# Side-chain edits in a minibinder against a DUF3108 domain-containing protein

A surface that mixes charged and greasy groups poses an awkward chemical problem, since a binder must cover the hydrocarbon without leaving polar groups stripped of water and unpaired. The site studied here, on a DUF3108 domain-containing protein from Bacteroidota, is such a surface. Lysines and arginines share its strands and loops with leucines, isoleucines and a phenylalanine.

The target sequence is: MRKLSLFLLFSSGLLFANAQLVEVETGGWTTIGKINRLGTTIAKMEYKTNGADTVYSLLMKDFTKQQEPNYFSISFSGTGNSFARFYTLFKSFFISENKSKNYMKTFRLGEYVINLQHTALIGAKAVRLSTRESYINLSEKDIDRIFGYR

The binder is an 86-residue helical miniprotein, and starts as: QSPLQAYLQARAKQLIQEIKQYYRAIKAFVKKHGGMSPEDRQLLQIIYHFAGDQVDEDVTEDDVKFLKKVAKVAKQLLEKLIKEKQ

Structure prediction before any mutation:
């Protein structure tokens, strides 16, 4: 029952003085990396902090369909070092020990079941990321850009 | 930046513009004449993937060779579609 009183105290603080004015970011999302093609976003990774928690959102163009806008997204918590573990799973497809066409990874990220498998983009190595109804193909450079390392 | 790197960046930019031009031509052709096989649609999606709006700072000779291959595949797809409608 005291949470309402604490909320009113915080609201009163905002009204009390301009020196106590706290700017609240209304969008909240910060871009980590993105890929554009022909003025269109192909993939974008963003994060948002909610107190101590970080939430990531990866937006991707859906390669199952040609019409625009046709996108799918994966949202996941940063707990358990999930961002770095996701990146490591992606990058594992580009080390020599994992060249077999049968090499694939299936895992849960947030509420999504994600499948990664080898593919080729006009003879170049790539990774196909699939969800239940959608997929995208990403080169190693694409993955690095999405994760903000390129 | 080395003169080689500047050359590779310029070449990559030129090739990406060629890929964009072929992509636009294919889209316009299909809009006007209809029909594209599922296999050709998938290939067009792959070509679109390489129609980037920016050129990397670390372009390699292998990157340029690959972009040449993509541009050639895009040209061949356009030529195939034109031939199939005749």
């Amino acid at each position: 029952m005291r949470k309402l009183s604490l909320f009113l105290l915080f609201s009163s603080g905002l009204l009390f003085a301009n020196a106590q004015l706290v700017e609240v970011e209304t969008g909240g999302w910060t871009t980590i990396g993105k890929i554009n093609r022909l003025g269109t976003t192909i993939a974008k990774m963003e994060y948002k902090t909610n107190g101590a928690d970080t939430v990531y959102s990866l937006l991707m163009k859906d390669f199952t369909k040609q019409q625009e806008p046709n996108y799918f997204s994966i949202s996941f918590s940063g707990t358990g070092n999930s961002f770095a573990r996701f990146y490591t799973l992606f990058k594992s497809f580009f080390i020599s020990e994992n060249k077999s066409k049968n090499y694939m990874k299936t895992f849960r990220l947030g509420e999504y079941v994600i499948n990664l498998q080898h593919t080729a983009l006009i003879g170049a190595k790539a990774v196909r990321l699939s969800t239940r109804e959608s997929y995208i193909n990403l080169s190693e450079k694409d993955i690095d850009r999405i994760f903000g390392y390129r | 930046q080395s003169p080689l790197q500047a050359y590779l960046q310029a070449r990559a930019k030129q090739l990406i513009q060629e890929i964009k031009q072929y992509y636009r031509a294919i889209k316009a052709f299909v809009k006007k004449h209809g029909g594209m096989s599922p296999e050709d649609r998938q290939l067009l999606q792959i070509i679109y993937h390489f129609a980037g709006d920016q050129v990397d700072e670390d372009v390699t000779e292998d990157d340029v060779k690959f972009l040449k291959k993509v541009a050639k595949v895009a040209k061949q797809l356009l030529e195939k579609l034109i031939k199939e409608k005749q």

All structures here are computed, and every effect reflects a model's rating of the interface rather than a measurement. Each mutant is made from, and compared with, the best design so far, called the parent. The first parent is the starting design, which the model cannot place on the target with confidence.

1. V59A leaves predicted affinity about the same. The edit trims a branched side chain in the binder's loop between helices 2 and 3. Neither version docks reliably, and the parent stays.

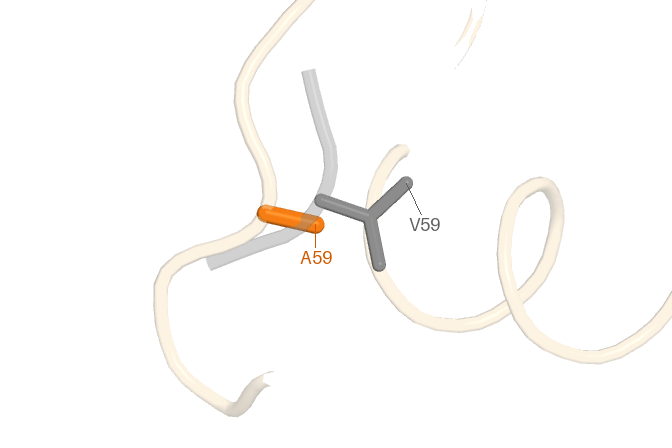
V59A, with the old side chain in gray and the new in orange; target residues, blue in the close-ups, are too distant to appear here. Only one of the repeated predictions is pictured each time, with dashes for its possible hydrogen bonds; a bond that most other predictions lack is treated as absent in the text.

2. With D58I, the mutant scores level with the parent and is not kept. A carboxylate in the same loop becomes a hydrocarbon, but the binding mode remains unresolved.

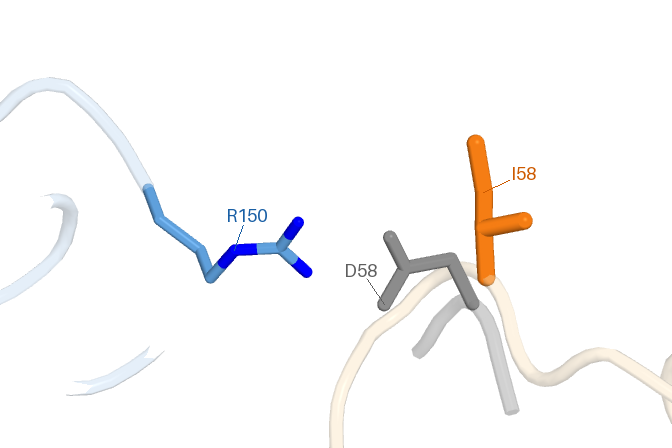
D58I, shown with target Arg150.

3. Q45E, Y48P, D56Q and V70N together lower predicted affinity. Proline at 48 may disturb helix 2, and asparagine at 70 makes a hydrophobic position of helix 3 polar. With four edits and no dependable pose, the cause cannot be assigned, and all are dropped.

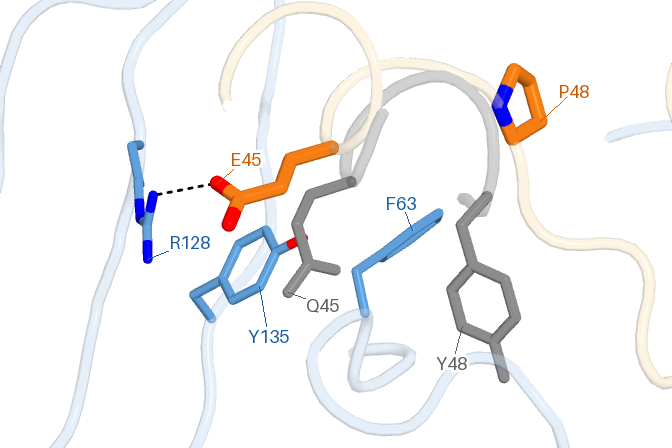
Y48P and Q45E with target Phe63, Arg128 and Tyr135, the old binder laid onto the new pose.

4. D56A scores below the parent and is discarded. Removing a negative charge from the loop could weaken attraction to a basic site, although the pose is too uncertain to confirm this. The loss of Asp58 carried no such cost, so net charge alone is an unlikely explanation.

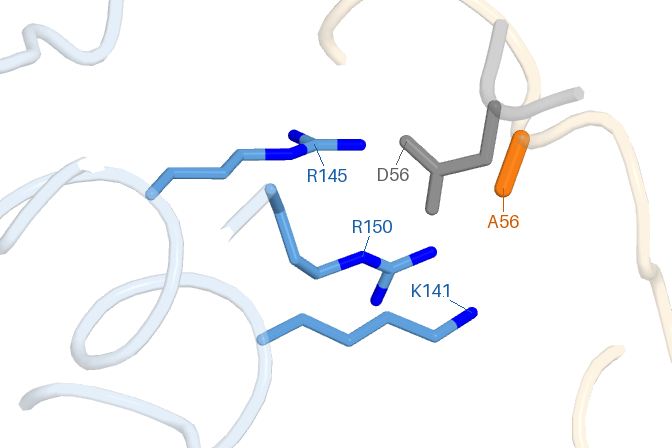
D56A, shown with target Lys141, Arg145 and Arg150.

5. The combination K20Y, Y23W, R41F and V70W has lower predicted affinity and is set aside. It puts new aromatic rings on all three binder helices, yet the added bulk yields no settled interface, and no one edit can be blamed.

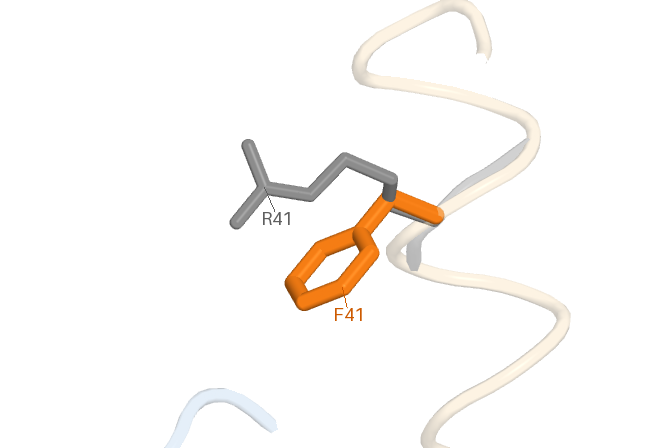
R41F, with the old binder laid onto the new pose and no target residue near enough to draw.

6. R24H makes no appreciable difference to the score. Exchanging this helix 1 arginine for a shorter, mostly neutral imidazole leaves the docking undefined, and the parent is retained.

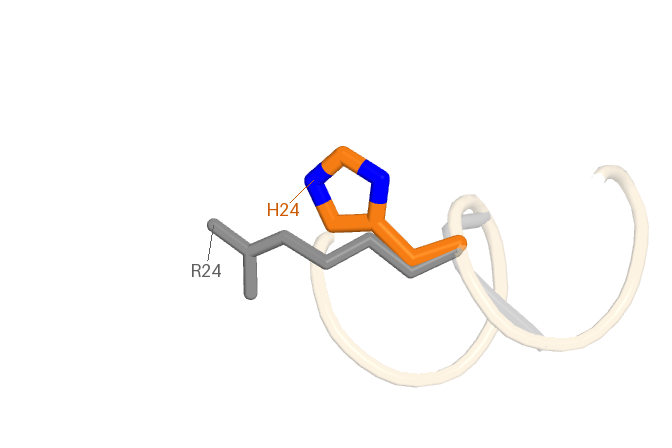
R24H, with the old binder laid onto the new pose and no target residue in range.

7. For D63S, predicted affinity is lower, so the aspartate stays. Serine takes a carboxylate away from helix 3. Lost attraction to the target's positive groups is plausible, but neither structure is reliable enough to establish it.

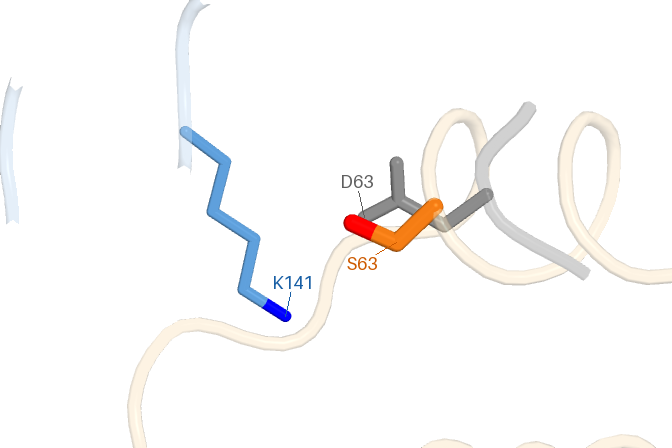
D63S, shown with target Lys141.

8. D53H also scores below the parent and is not adopted. Histidine replaces a small loop acid with a bulkier ring, changing both charge and shape. There are no trustworthy contacts to show which matters.

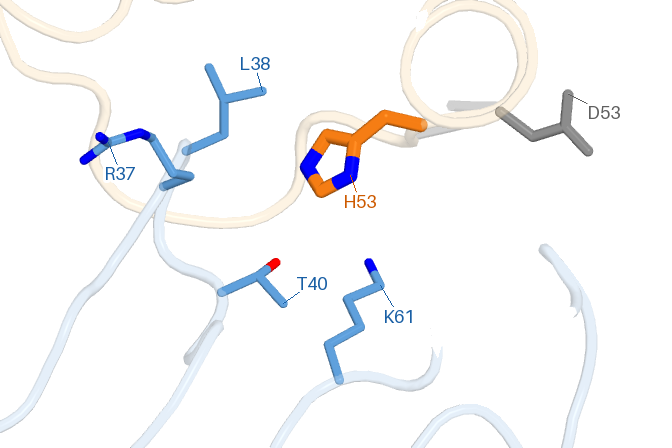
D53H with target Arg37, Leu38, Thr40 and Lys61, the old binder laid onto the new pose.

9. Y23R reduces predicted affinity and is rejected. Helix 1 loses an aromatic face and gains a positive charge. Either might be unwelcome at this site, though the placement of the binder is still in doubt.

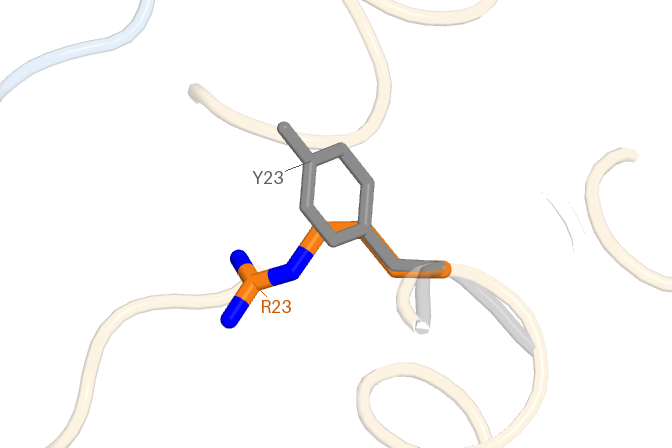
Y23R, with the old binder laid onto the new pose and no target residue close by.

10. R24A scores about the same as the parent, which stands. Since both histidine and alanine are tolerated, the Arg24 side chain appears to contribute little in this poorly docked background.

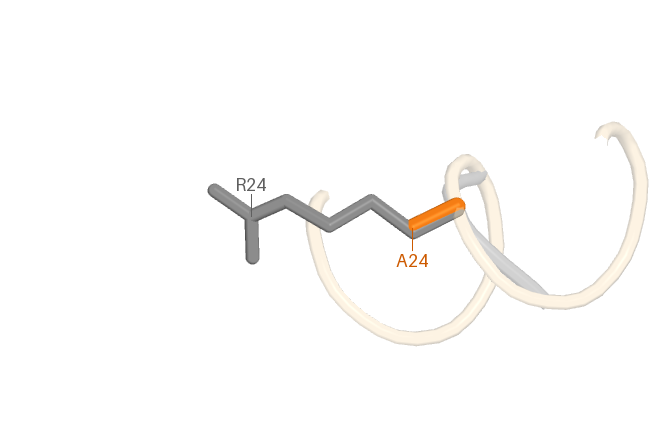
R24A, with the old binder laid onto the new pose and no target residue near enough to show.

11. Y48N leaves predicted affinity essentially unchanged. The mutant does take up a defined pose, with the new asparagine in helix 2 lying against target Gln66 and hydrogen bonding to it. That contact brings no overall gain, and Tyr48 remains.

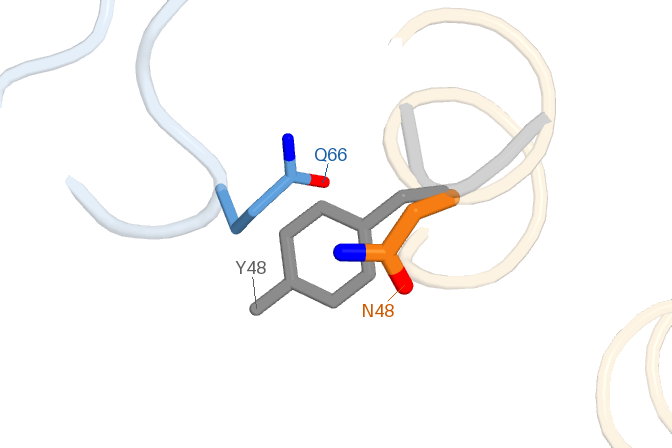
Y48N with target Gln66, the old binder laid onto the new pose.

12. K20M falls below the parent in score and is not kept. Methionine preserves a long, flexible side chain in helix 1 while removing its charge. Neither design docks convincingly, so the decline is unexplained.

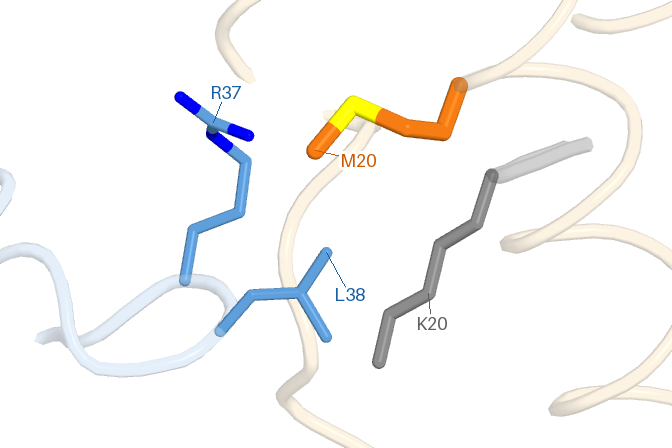
K20M, shown with target Arg37 and Leu38.

13. F66Q gives higher predicted affinity. The binder now has a defined pose, in which its Gln66, in helix 3, hydrogen bonds to the backbone of target Ile122 and rests against Gly123. An amide can satisfy an exposed peptide group as a phenyl ring cannot, which probably helps to fix the binder on this target loop. The mutant becomes the parent.

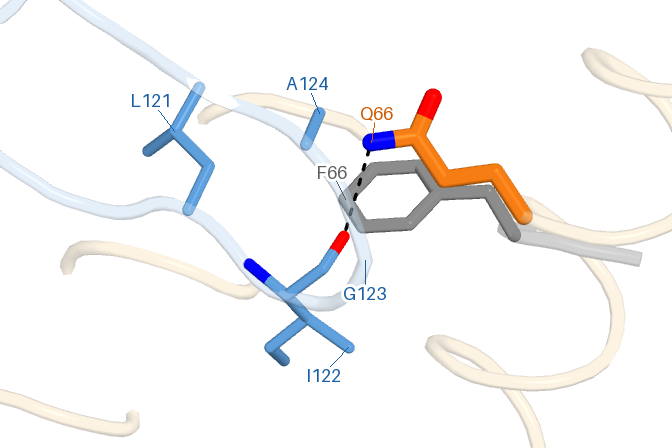
F66Q, shown with target Leu121, Ile122, Gly123 and Ala124.

14. With Q5E, K13E, Q66E and Q76K, predicted affinity is far lower. The defined pose disappears. In the parent, binder positions 5, 13 and 76 make no persistent contact with the target, so suspicion falls on Q66E: glutamate is shaped like glutamine but cannot donate a hydrogen bond to a backbone carbonyl. The other charge changes may also contribute, and none of the four is retained.

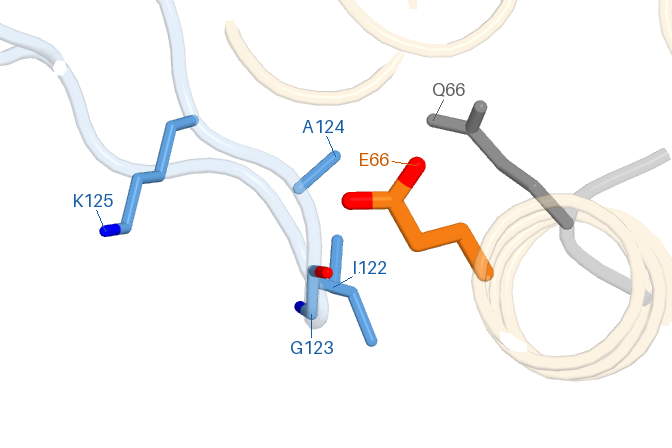
Q66E, shown with target Ile122, Gly123, Ala124 and Lys125.

15. I46Q scores far above the parent. Ile46, in helix 2, lay against target Leu121 and Ile122, and glutamine keeps both contacts while adding a hydrogen bond to the Ile122 backbone. Its methylenes seem to supply enough packing while its amide gives that loop a second polar anchor. Nearby, binder Gln45 gains hydrogen bonds to target Tyr135 and the Phe63 backbone, and binder Tyr48 meets Phe63, suggesting that the whole helix sits better. The edit is carried forward.

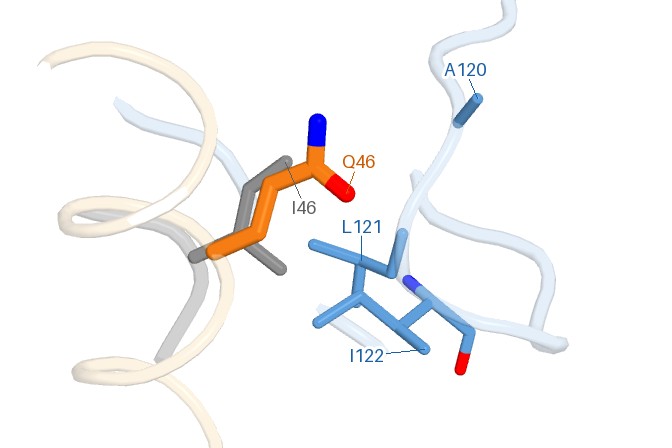
I46Q, shown with target Ala120, Leu121 and Ile122.

16. R41Q, Q45Y, Q54E and V59A jointly raise predicted affinity. In helix 2, Gln41 lies against target Gln66, which Arg41 only grazed. Tyr45 keeps a contact with that residue and hydrogen bonds to its backbone, giving up the links Gln45 made to target Phe63 and Tyr135. In the binder loop, Gln54 only brushed target Arg145, whereas Glu54 packs against Arg145 and Ile35 and hydrogen bonds to the Asn36 backbone. Ala59 comes just within reach of target Lys141.

Elsewhere, binder His49 gains contact with target Leu138, and binder Phe50 with Ile122 and Ala124, while binder Asp56 loses a salt bridge to Arg145. Broader packing and a more negative binder may both help. V59A was neutral on its own in the starting design, but no edit is isolated in this background, and all four pass into the new parent.

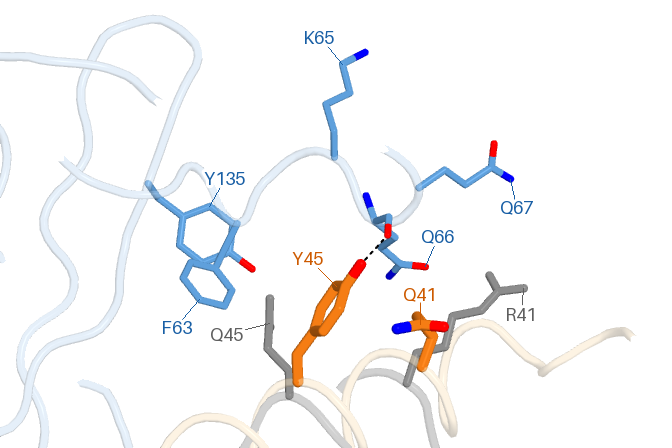
Q45Y and R41Q, shown with target Phe63, Lys65, Gln66, Gln67 and Tyr135.

17. R24Q, Y45L, F50Q and D53E produce a mutant that scores far below the parent. Binder Asp53 made a main-chain hydrogen bond with target Asn36 and bonded to the backbone of Leu38 and Gly39. The longer Glu53 trades these for salt bridges to Arg37 and Arg145. Leu45 touches target Phe63 in place of Gln66, and Gln24 loses a marginal contact with Leu38.

Gln50 gives up target Ala124 and hydrogen bonds to the Ile122 backbone, but binder Gln46 loses its own bond there. Binder Tyr48 shifts from target Arg37 and Phe63 to Lys61, and His49 meets Phe63. The new salt bridges apparently fail to repay the lost backbone bonds and packing, though the cost cannot be divided among the edits. The parent is kept.

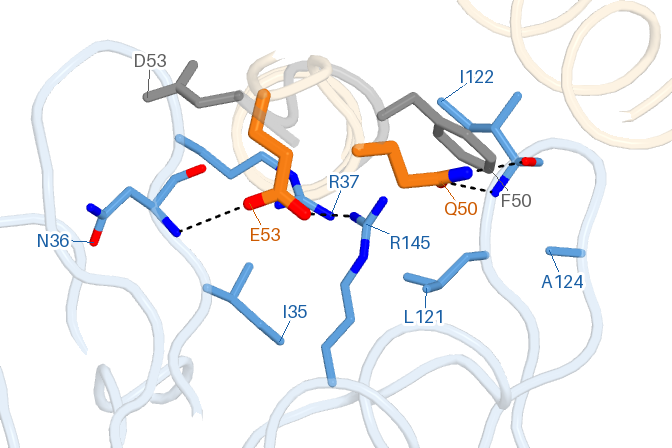
D53E and F50Q, shown with target Ile35, Asn36, Arg37, Leu121, Ile122, Ala124 and Arg145.

The best design overall is mutant 16, carrying R41Q, Q45Y, I46Q, Q54E, V59A and F66Q. It has a confidently modelled interface and scores far above the start.

Its sequence is: QSPLQAYLQARAKQLIQEIKQYYRAIKAFVKKHGGMSPEDQQLLYQIYHFAGDEVDEDATEDDVKQLKKVAKVAKQLLEKLIKEKQ

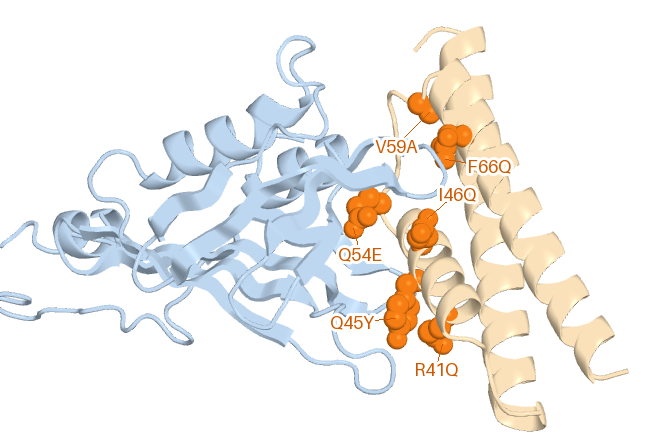
The final complex, with the target in pale blue, the binder in pale orange and the side chains that differ from the start as orange spheres.

The predictions favor, most clearly, a binder that pairs with the target's backbone while covering the adjacent hydrophobic side chains. At target Ile122 this means glutamine at binder positions 46 and 66, each supported by a single edit, with Leu43, Phe50, Val70, Val73 and the stem of Lys69 packed around the isoleucine.

A second anchor spans target Asn36 to Gly39. Here binder Tyr48, His49, Ala51, Asp53 and Glu54 make hydrogen bonds to the backbone, while Lys20 and Tyr23 cover Leu38. Position 53 appears to want a short acid, since histidine scores lower and glutamate belongs to a much poorer mutant. At the edge, binder Gln41 and Tyr45 meet target Gln66, though their benefit is seen only in a group.

The target's Lys141 and Arg150 call for carboxylates. Binder Asp56 and Asp58 form salt bridges with both, and Asp63 with Lys141, which may explain the earlier declines with D56A and D63S, although Asp58 was dispensable in the starting design.

The predictions argue against removing Asp56 or Asp63, against methionine at 20 or arginine at 23, and against purely hydrophobic residues at 46 and 66. More tentatively, they disfavor a charge at 66 and edits that buy salt bridges at the expense of backbone hydrogen bonds.